# Side-chain changes in a minibinder against peptide deformylase 2

A cysteine on a helix of the target, with isoleucines nearby, marks one part of the binding site on peptide deformylase 2 from Pseudomonadota. The rest spans strands and a proline-rich loop. The binder is a 94-residue minibinder. All structures and binding outcomes here are computed, not measured.

Target: MIRNILKMGDERLLRIAPPVPAEMFGSSELETLIADMFETMHSVGGVGLAAPQIGIDLQLVIFGFERSERYPQAEAVPQTILLNPLITPLHPGVEEGWEGCLSVPGLRGMVDRYQSIRYEGFDPDGQPIERIAHGFHARVVQHECDHLIGRLYPSRITDFSKFGFMDVMFPDMDPNADE

Starting design: RRRRLTKEEIAARSRELQLRPLLQQGAAIFGETDDPWAHPVPRDPAEVRRRLDRLKGKPDDSPRARAFREAVDIVSAGGDDVEAVLILRDGLAQ

Backbone model:
């Protein structure tokens, strides 16, 4: 089922989400929620989605793609379901990059993210996940996990000359790519 | 390698993982960083516990500082990490 995506201004996007409780792992309830999240994300061409963005107050993110219309130059990111995550930067180096968000429609902004991270957590069956990610993969994980601590990407912008409407700043792009 | 965990093991590991994000949140609460993800978090559990104890000991009696101490105490005692994070969230909203 496609879920309603909350937009910036909704206070539910500003909350710290609780962890997914252990009892929920492997449940049909969790399985249905994850399926709805993927259907919702794919229906709008997103590369990631966090449960708070559909009004579900849980530390749960999904992400991944082979190719993206939103980010046509980005390397593939493995399809992932990540529960109860922890992010650790591997070094202080940051890389700027354009970001858009399904909760901030029609806009793009330049955001610094850590170039290299370790991320940890669980899959839906309770198997541990630990990966090293760089570049765009690291950016996607950091972006999605920010939703779990109530942060939207505009709060991280330092140069507001690089923030605006996609149809103005990127006039040759498909106007539906950001939705 | 794929390995199945019991519900008890998932709960214990989730609580252990939550001590490290709690350290990152605490560092932001007490003004050591603007960005919790930027706070260096050690892999050594004993070092994480030492740093949490240092933050808990700071002379700050704000609602967010009290919520932090309570959340850390719950998780450190093997308590409910969902409850702990909701307590922290309520304190941060003050």
């Amino acid at each position: 089922m496609i879920r309603n995506i909350l937009k910036m201004g909704d206070e539910r996007l500003l909350r710290i989400a609780p962890p997914v409780p252990a009892e929920m792992f492997g449940s049909s309830e969790l399985e249905t929620l994850i399926a709805d999240m993927f259907e919702t994300m794919h229906s709008v061409g997103g590369v990631g989605l966090a449960a708070p963005q559909i009004g579900i107050d849980l530390q749960l993110v999904i992400f991944g793609f082979e190719r993206s219309e939103r980010y046509p130059q980005a390397e593939a990111v493995p399809q992932t379901i990540l529960l109860n995550p922890l992010i650790t930067p591997l070094h202080p180096g940051v890389e700027e990059g354009w970001e858009g968000c399904l909760s901030v429609p029609g806009l793009r902004g330049m955001v610094d993210r850590y170039q290299s991270i370790r991320y940890e957590g669980f899959d839906p069956d309770g198997q541990p996940i630990e990966r090293i990610a760089h570049g765009f993969h690291a950016r996607v994980v950091q972006h999605e996990c920010d939703h779990l601590i109530g942060r939207l990407y505009p709060s991280r912008i330092t140069d507001f000359s690089k923030f605006g409407f996609m149809d103005v700043m990127f006039p040759d792009m498909d106007p539906n790519a950001d939705e | 390698r794929r390995r199945r965990l019991t519900k008890e093991e998932i709960a214990a590991r989730s609580r252990e993982l939550q001590l490290r994000p709690l350290l990152q949140q605490g560092a932001a609460i007490f003004g050591e960083t603007d960005d919790p993800w930027a706070h260096p978090v050690p892999r050594d559990p004993a070092e994480v516990r030492r740093r949490l104890d240092r933050l808990k000991g700071k002379p700050d009696d704000s609602p967010r500082a009290r919520a932090f101490r309570e959340a850390v105490d719950i998780v450190s005692a093997g308590g409910d990490d969902v409850e702990a994070v909701l307590i922290l969230r309520d304190g941060l909203a003050q």

Each design is made from, and compared with, the best so far, called the parent. Changes always refer to binder residues.

## 1. S14Q/D81P/D90E

Computationally, the binder carrying S14Q/D81P/D90E compares favorably with the starting design. In helix 1, S14 hydrogen-bonds to target N84, whereas the longer Q14 rests against both N84 and F122. In helix 4, P81 keeps the aspartate's contact with target P19, and position 90 makes no lasting contact either way. Binder V82 gains target P18, while binder Q18 loses P19 and Q59. Added packing may explain the gain, though no change is isolated. This design becomes the parent.

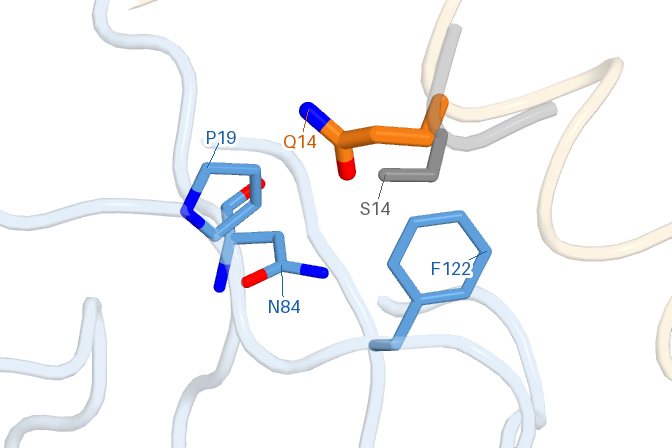
S14Q beside target P19, N84 and F122, with the old side chain in gray, the new one in orange and target residues in blue. Here and below, any dashes link polar atoms that lie close in one sampled model; the description keeps to bonds found in a majority of the models.

## 2. K7R/R43M

Taken as a pair, K7R/R43M appears to disfavor binding in the prediction. R7, in helix 1, keeps the lysine's contacts with target A22 and E23 and adds a hydrogen bond to the E23 backbone. In the loop, M43 removes a like-charge pairing with target R118 and packs against it, but gives up the salt bridge to E130. That loss may outweigh the gains, and the parent stays.

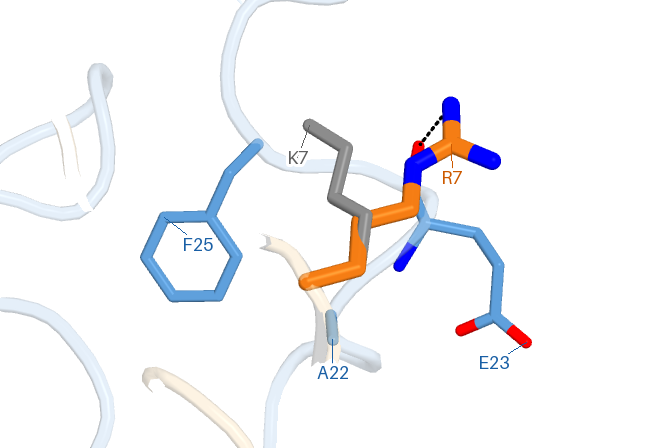
K7R with target A22, E23 and F25.

## 3. A11I

In essence, A11I pushes predicted binding upward. The helix 1 alanine only grazes target A22, whereas isoleucine packs against it, probably filling a small nonpolar gap. Binder Q18 also regains target P19. The change is carried forward.

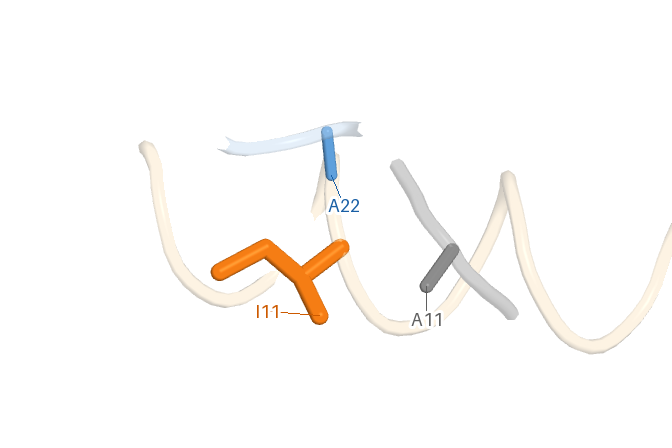
A11I with target A22.

## 4. R20S

Given R20S, the model expects essentially unaltered binding. Serine in helix 1 still touches target L86 but cannot form the arginine's salt bridge to E120. Binder L17 gains target L86, and binder V82 loses P18. The bridge seems dispensable here, but the parent is retained.

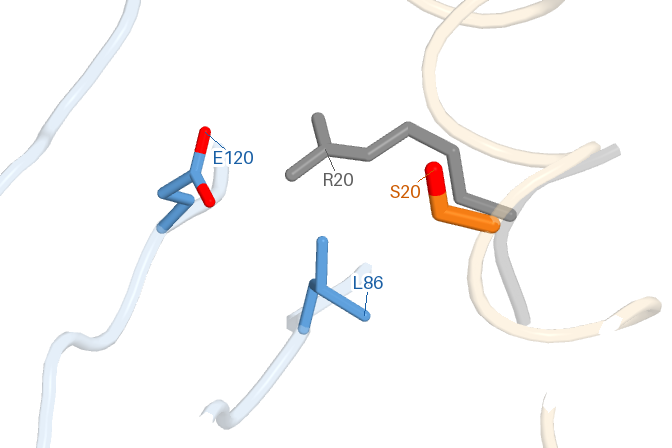
R20S with target L86 and E120.

## 5. R4S/R13Y

After R4S/R13Y, predicted affinity is lower. Near the N-terminus, R4 pairs with target D125 and lies against Q127; serine loses the pairing and only brushes Q127. Y13, in helix 1, adds target P128 to the existing F122 contact. Binder I10 loses target F25, and binder V82 loses P18. The extra aromatic packing apparently does not offset these losses, so neither change is kept.

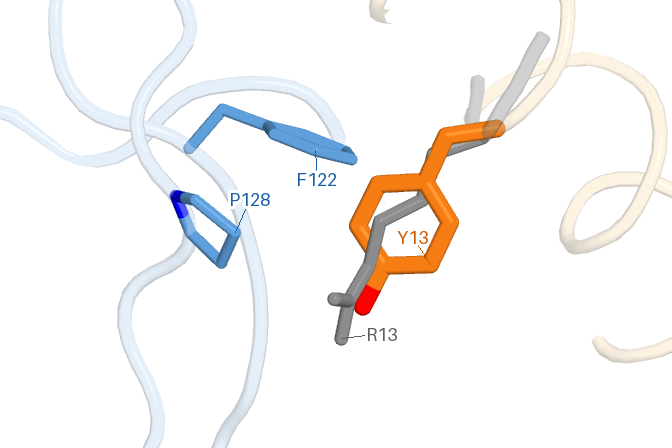
R13Y with target F122 and P128.

## 6. R4E/Q25R/R89E

For R4E/Q25R/R89E, we expect binding far weaker than the parent's. E4 loses target D125 and Q127. In helix 4, E89 keeps a hydrogen bond to the target I16 backbone but loses its packing there and the salt bridge to D57. R25, in helix 1, now packs against target I16, while binder L86 and L92 lose P18 and I16, respectively. Both charge reversals replace an aspartate's partner with a like charge, a plausible cause of the drop. The design is set aside.

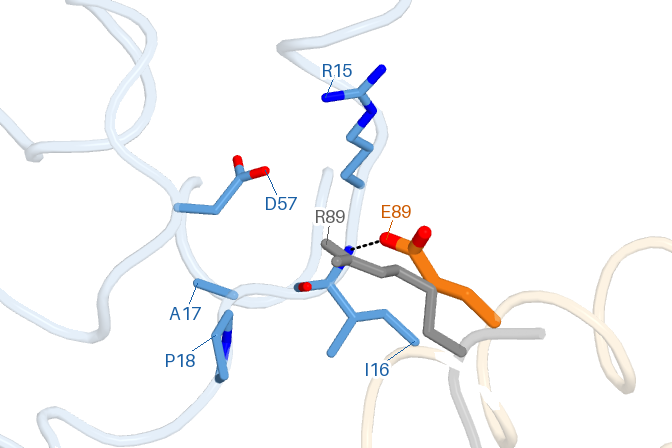
R89E with target R15, I16, A17, P18 and D57.

## 7. Q18T/Q24Y/V85N

Computationally, Q18T/Q24Y/V85N compares very unfavorably with the parent. The shorter T18, in helix 1, scarcely reaches target P19. Y24 trades a hydrogen bond to the target I87 backbone for contact with I149. In helix 4, V85 covers target I16, P18 and P19, whereas polar N85 only skims the prolines. Binder Q25 gains target I16, but packing on target F122, L86 and P18 thins elsewhere. The damage may be cumulative, and the parent stands.

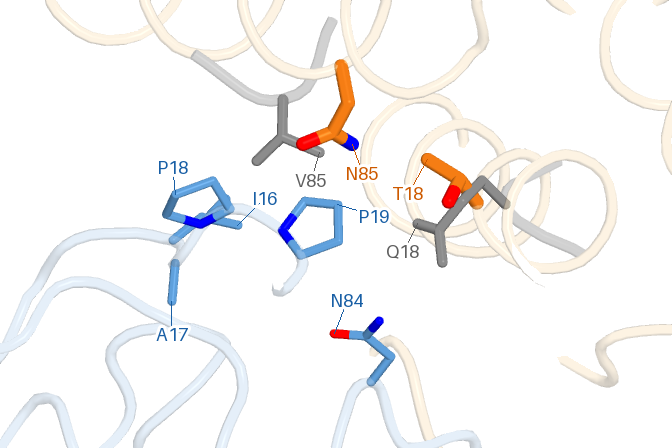
V85N and Q18T with target I16, A17, P18, P19 and N84.

## 8. R20P/A38G/V82G

Taken together, R20P/A38G/V82G appears to disfavor predicted binding strongly. The model cannot place this binder reliably, so its contacts are unknown. In the parent, R20 meets target L86 and E120, loop residue A38 meets Y114, and V82 meets P18, P19 and P21. Because serine is tolerated at 20, the lost salt bridge is an unlikely explanation. Proline may distort helix 1, while the glycines remove packing and add flexibility. None is kept.

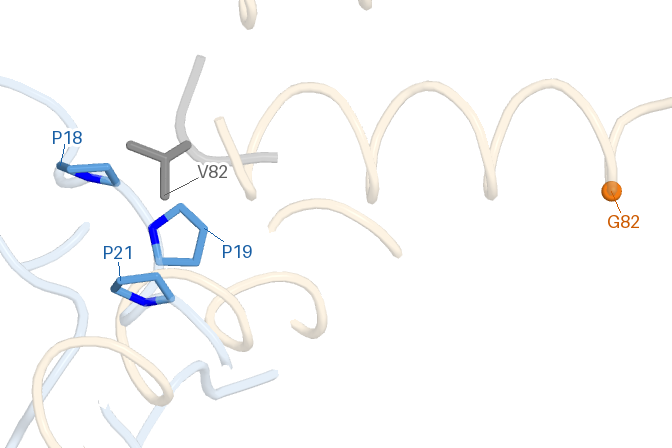
V82G, laid onto the parent's pose, with target P18, P19 and P21.

## 9. P21F/W37M

Overall, P21F/W37M moves predicted binding upward. In helix 1, P21 touches target L86, whereas F21 reaches I149. In the loop, M37 keeps the tryptophan's contacts with target I87, C145 and I149, gives up L86 and gains Q142. Packing replaces the hydrogen bond to target D146. Binder R13, L17 and D35 gain target P128, E120 and R151, respectively, although some packing elsewhere is lost. Flexible methionine may fit this pocket better, and removing proline may steady the helix, but their contributions are not separated. This design becomes the parent.

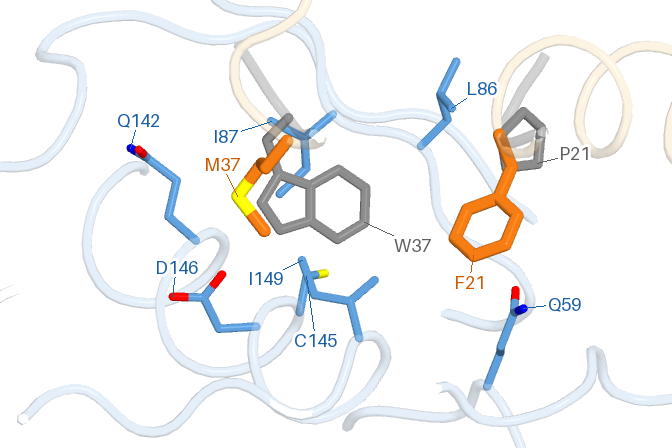
W37M and P21F with target Q59, L86, I87, Q142, C145, D146 and I149.

## 10. V85I

Given V85I, the model expects about the same binding. Both branched nonpolar side chains cover target I16, P18 and P19, so the extra methylene seems to add little. Valine stays.

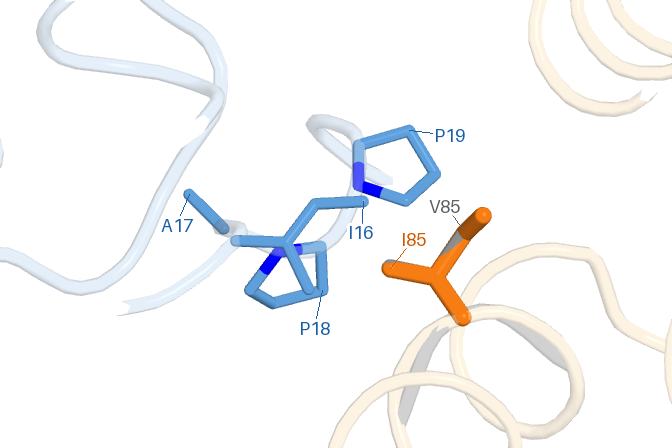
V85I with target I16, A17, P18 and P19.

## 11. Q25F

After Q25F, predicted affinity is about the same. Phenylalanine packs against target I16 and I149, which glutamine only grazes, and binder R43 gains packing on R118. However, binder M37 loses I149, and binder D34 and D35 lose their polar links to target R151. These effects may cancel, and the change is not adopted.

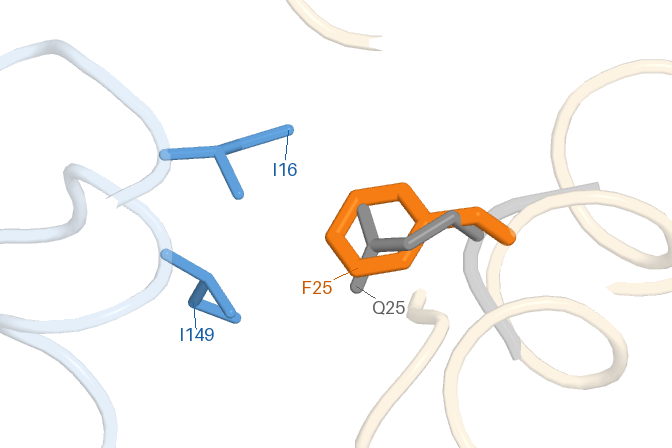
Q25F with target I16 and I149.

## 12. M37Y

For M37Y, we expect binding on par with the parent's. Tyrosine keeps target I87 but leaves the helix bearing C145 for P89 and Y114. Binder A38 loses Y114, and binder D35 loses its bridge to R151. The ring seems to find a comparable resting place, and methionine is retained.

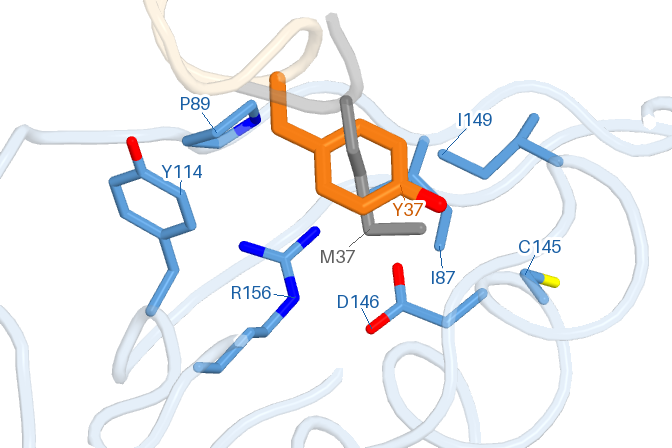
M37Y with target I87, P89, Y114, C145, D146, I149 and R156.

## 13. Q25V/M37Y/R89Y

Computationally, Q25V/M37Y/R89Y compares unfavorably with the parent. V25 is as marginal a contact as glutamine, and Y37 shifts as before. Y89 lies against target R15 and I16 but loses both the D57 salt bridge and the backbone hydrogen bond. New contacts elsewhere with target Q59, Y114 and I149 do not compensate. Since M37Y alone is neutral, R89Y is the likeliest cause, though it is not isolated. The parent stays.

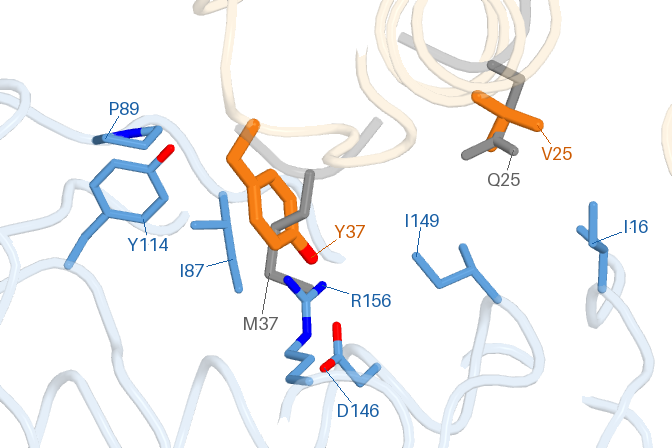
M37Y and Q25V with target I16, I87, P89, Y114, D146, I149 and R156.

## 14. R13K

Taken on its own, R13K appears binding-neutral in the prediction. Lysine preserves the charge and the contacts with target F122 and P128, probably through its similar aliphatic stem. Arginine is retained.

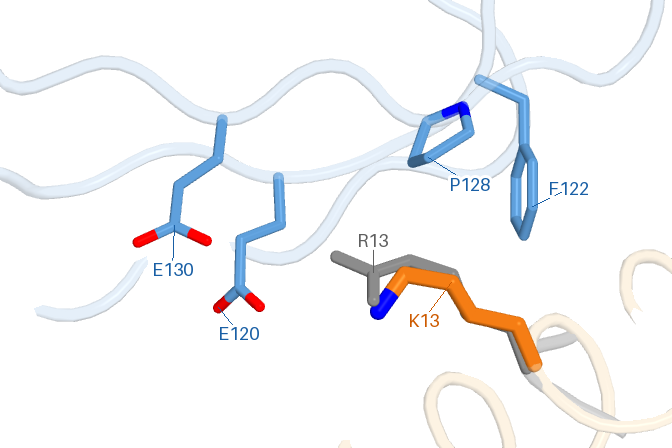
R13K with target E120, F122, P128 and E130.

## 15. R13F/Q18W

In sum, R13F/Q18W pushes predicted binding downward. F13 keeps target F122 and P128. W18 keeps target P19 but replaces the hydrogen bond to Q59 with packing. Binder Q14 and D34 lose hydrogen bonds to target N84 and R151, and binder L86 loses P18. The bulky rings may unsettle neighboring contacts, and neither is carried forward.

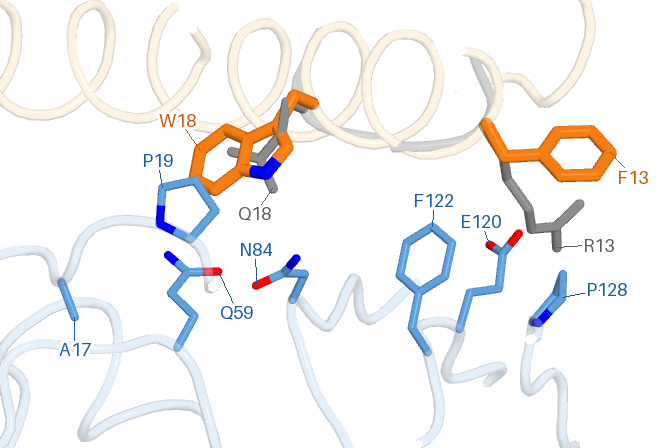
R13F and Q18W with target A17, P19, Q59, N84, E120, F122 and P128.

## 16. V85E/L86F

Given V85E/L86F, the model expects diminished binding. E85 keeps the valine's contacts but brings a charge to a nonpolar patch, while neighboring F86 loses the leucine's hold on target P18. Binder R13 gains a salt bridge to target E120, but binder Q14, Q18 and D35 lose links to N84, P19 and R151. Either change could be responsible, and the parent stays.

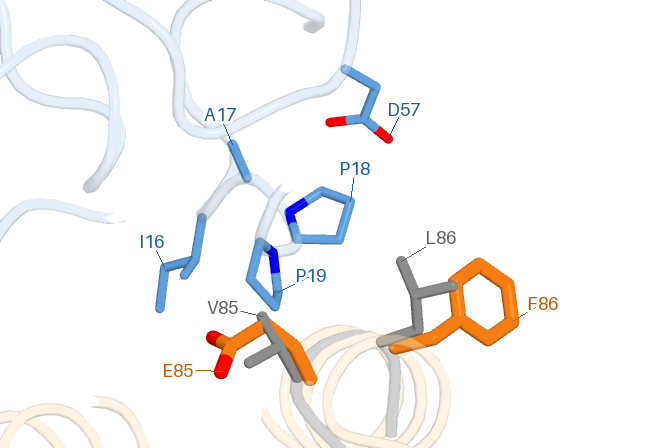
V85E and L86F with target I16, A17, P18, P19 and D57.

## What the predictions favor

The best is design 9, carrying A11I/S14Q/P21F/W37M/D81P/D90E. Its modelled interface is confident, and its predicted binding is far better than the starting design's.

Final design: RRRRLTKEEIIARQRELQLRFLLQQGAAIFGETDDPMAHPVPRDPAEVRRRLDRLKGKPDDSPRARAFREAVDIVSAGGDPVEAVLILREGLAQ

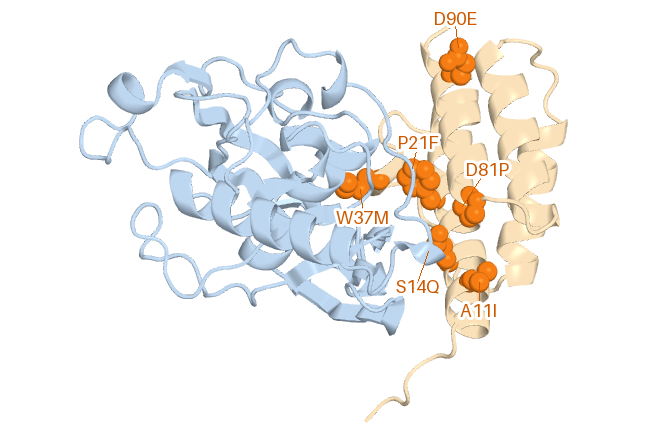
The final complex, with the target in pale blue, the binder in pale orange and side chains that differ from the start as orange spheres.

The predictions favor aliphatic side chains at binder 82, 85 and 86 over the target's proline-rich loop, with valine or isoleucine at 85. Along helix 1, they favor isoleucine at 11, the only isolated improvement, arginine or lysine at 13, and glutamines at 14, 18 and 24 for hydrogen bonding. Binder F21 and M37 together suit the nonpolar surface around target I149 and C145, although tyrosine at 37 does about as well.

Arginines at binder 4, 43 and 89, which can pair with target D125, E130 and D57, appear worth keeping, whereas the bridge from 20 seems optional. Designs fare worse with acids facing those aspartates, polar residues at 85, aromatics at 13, 18 or 86, or helix-breaking residues at 20 and 82. Each of these warnings rests on combined changes, so blame for any single position remains an inference.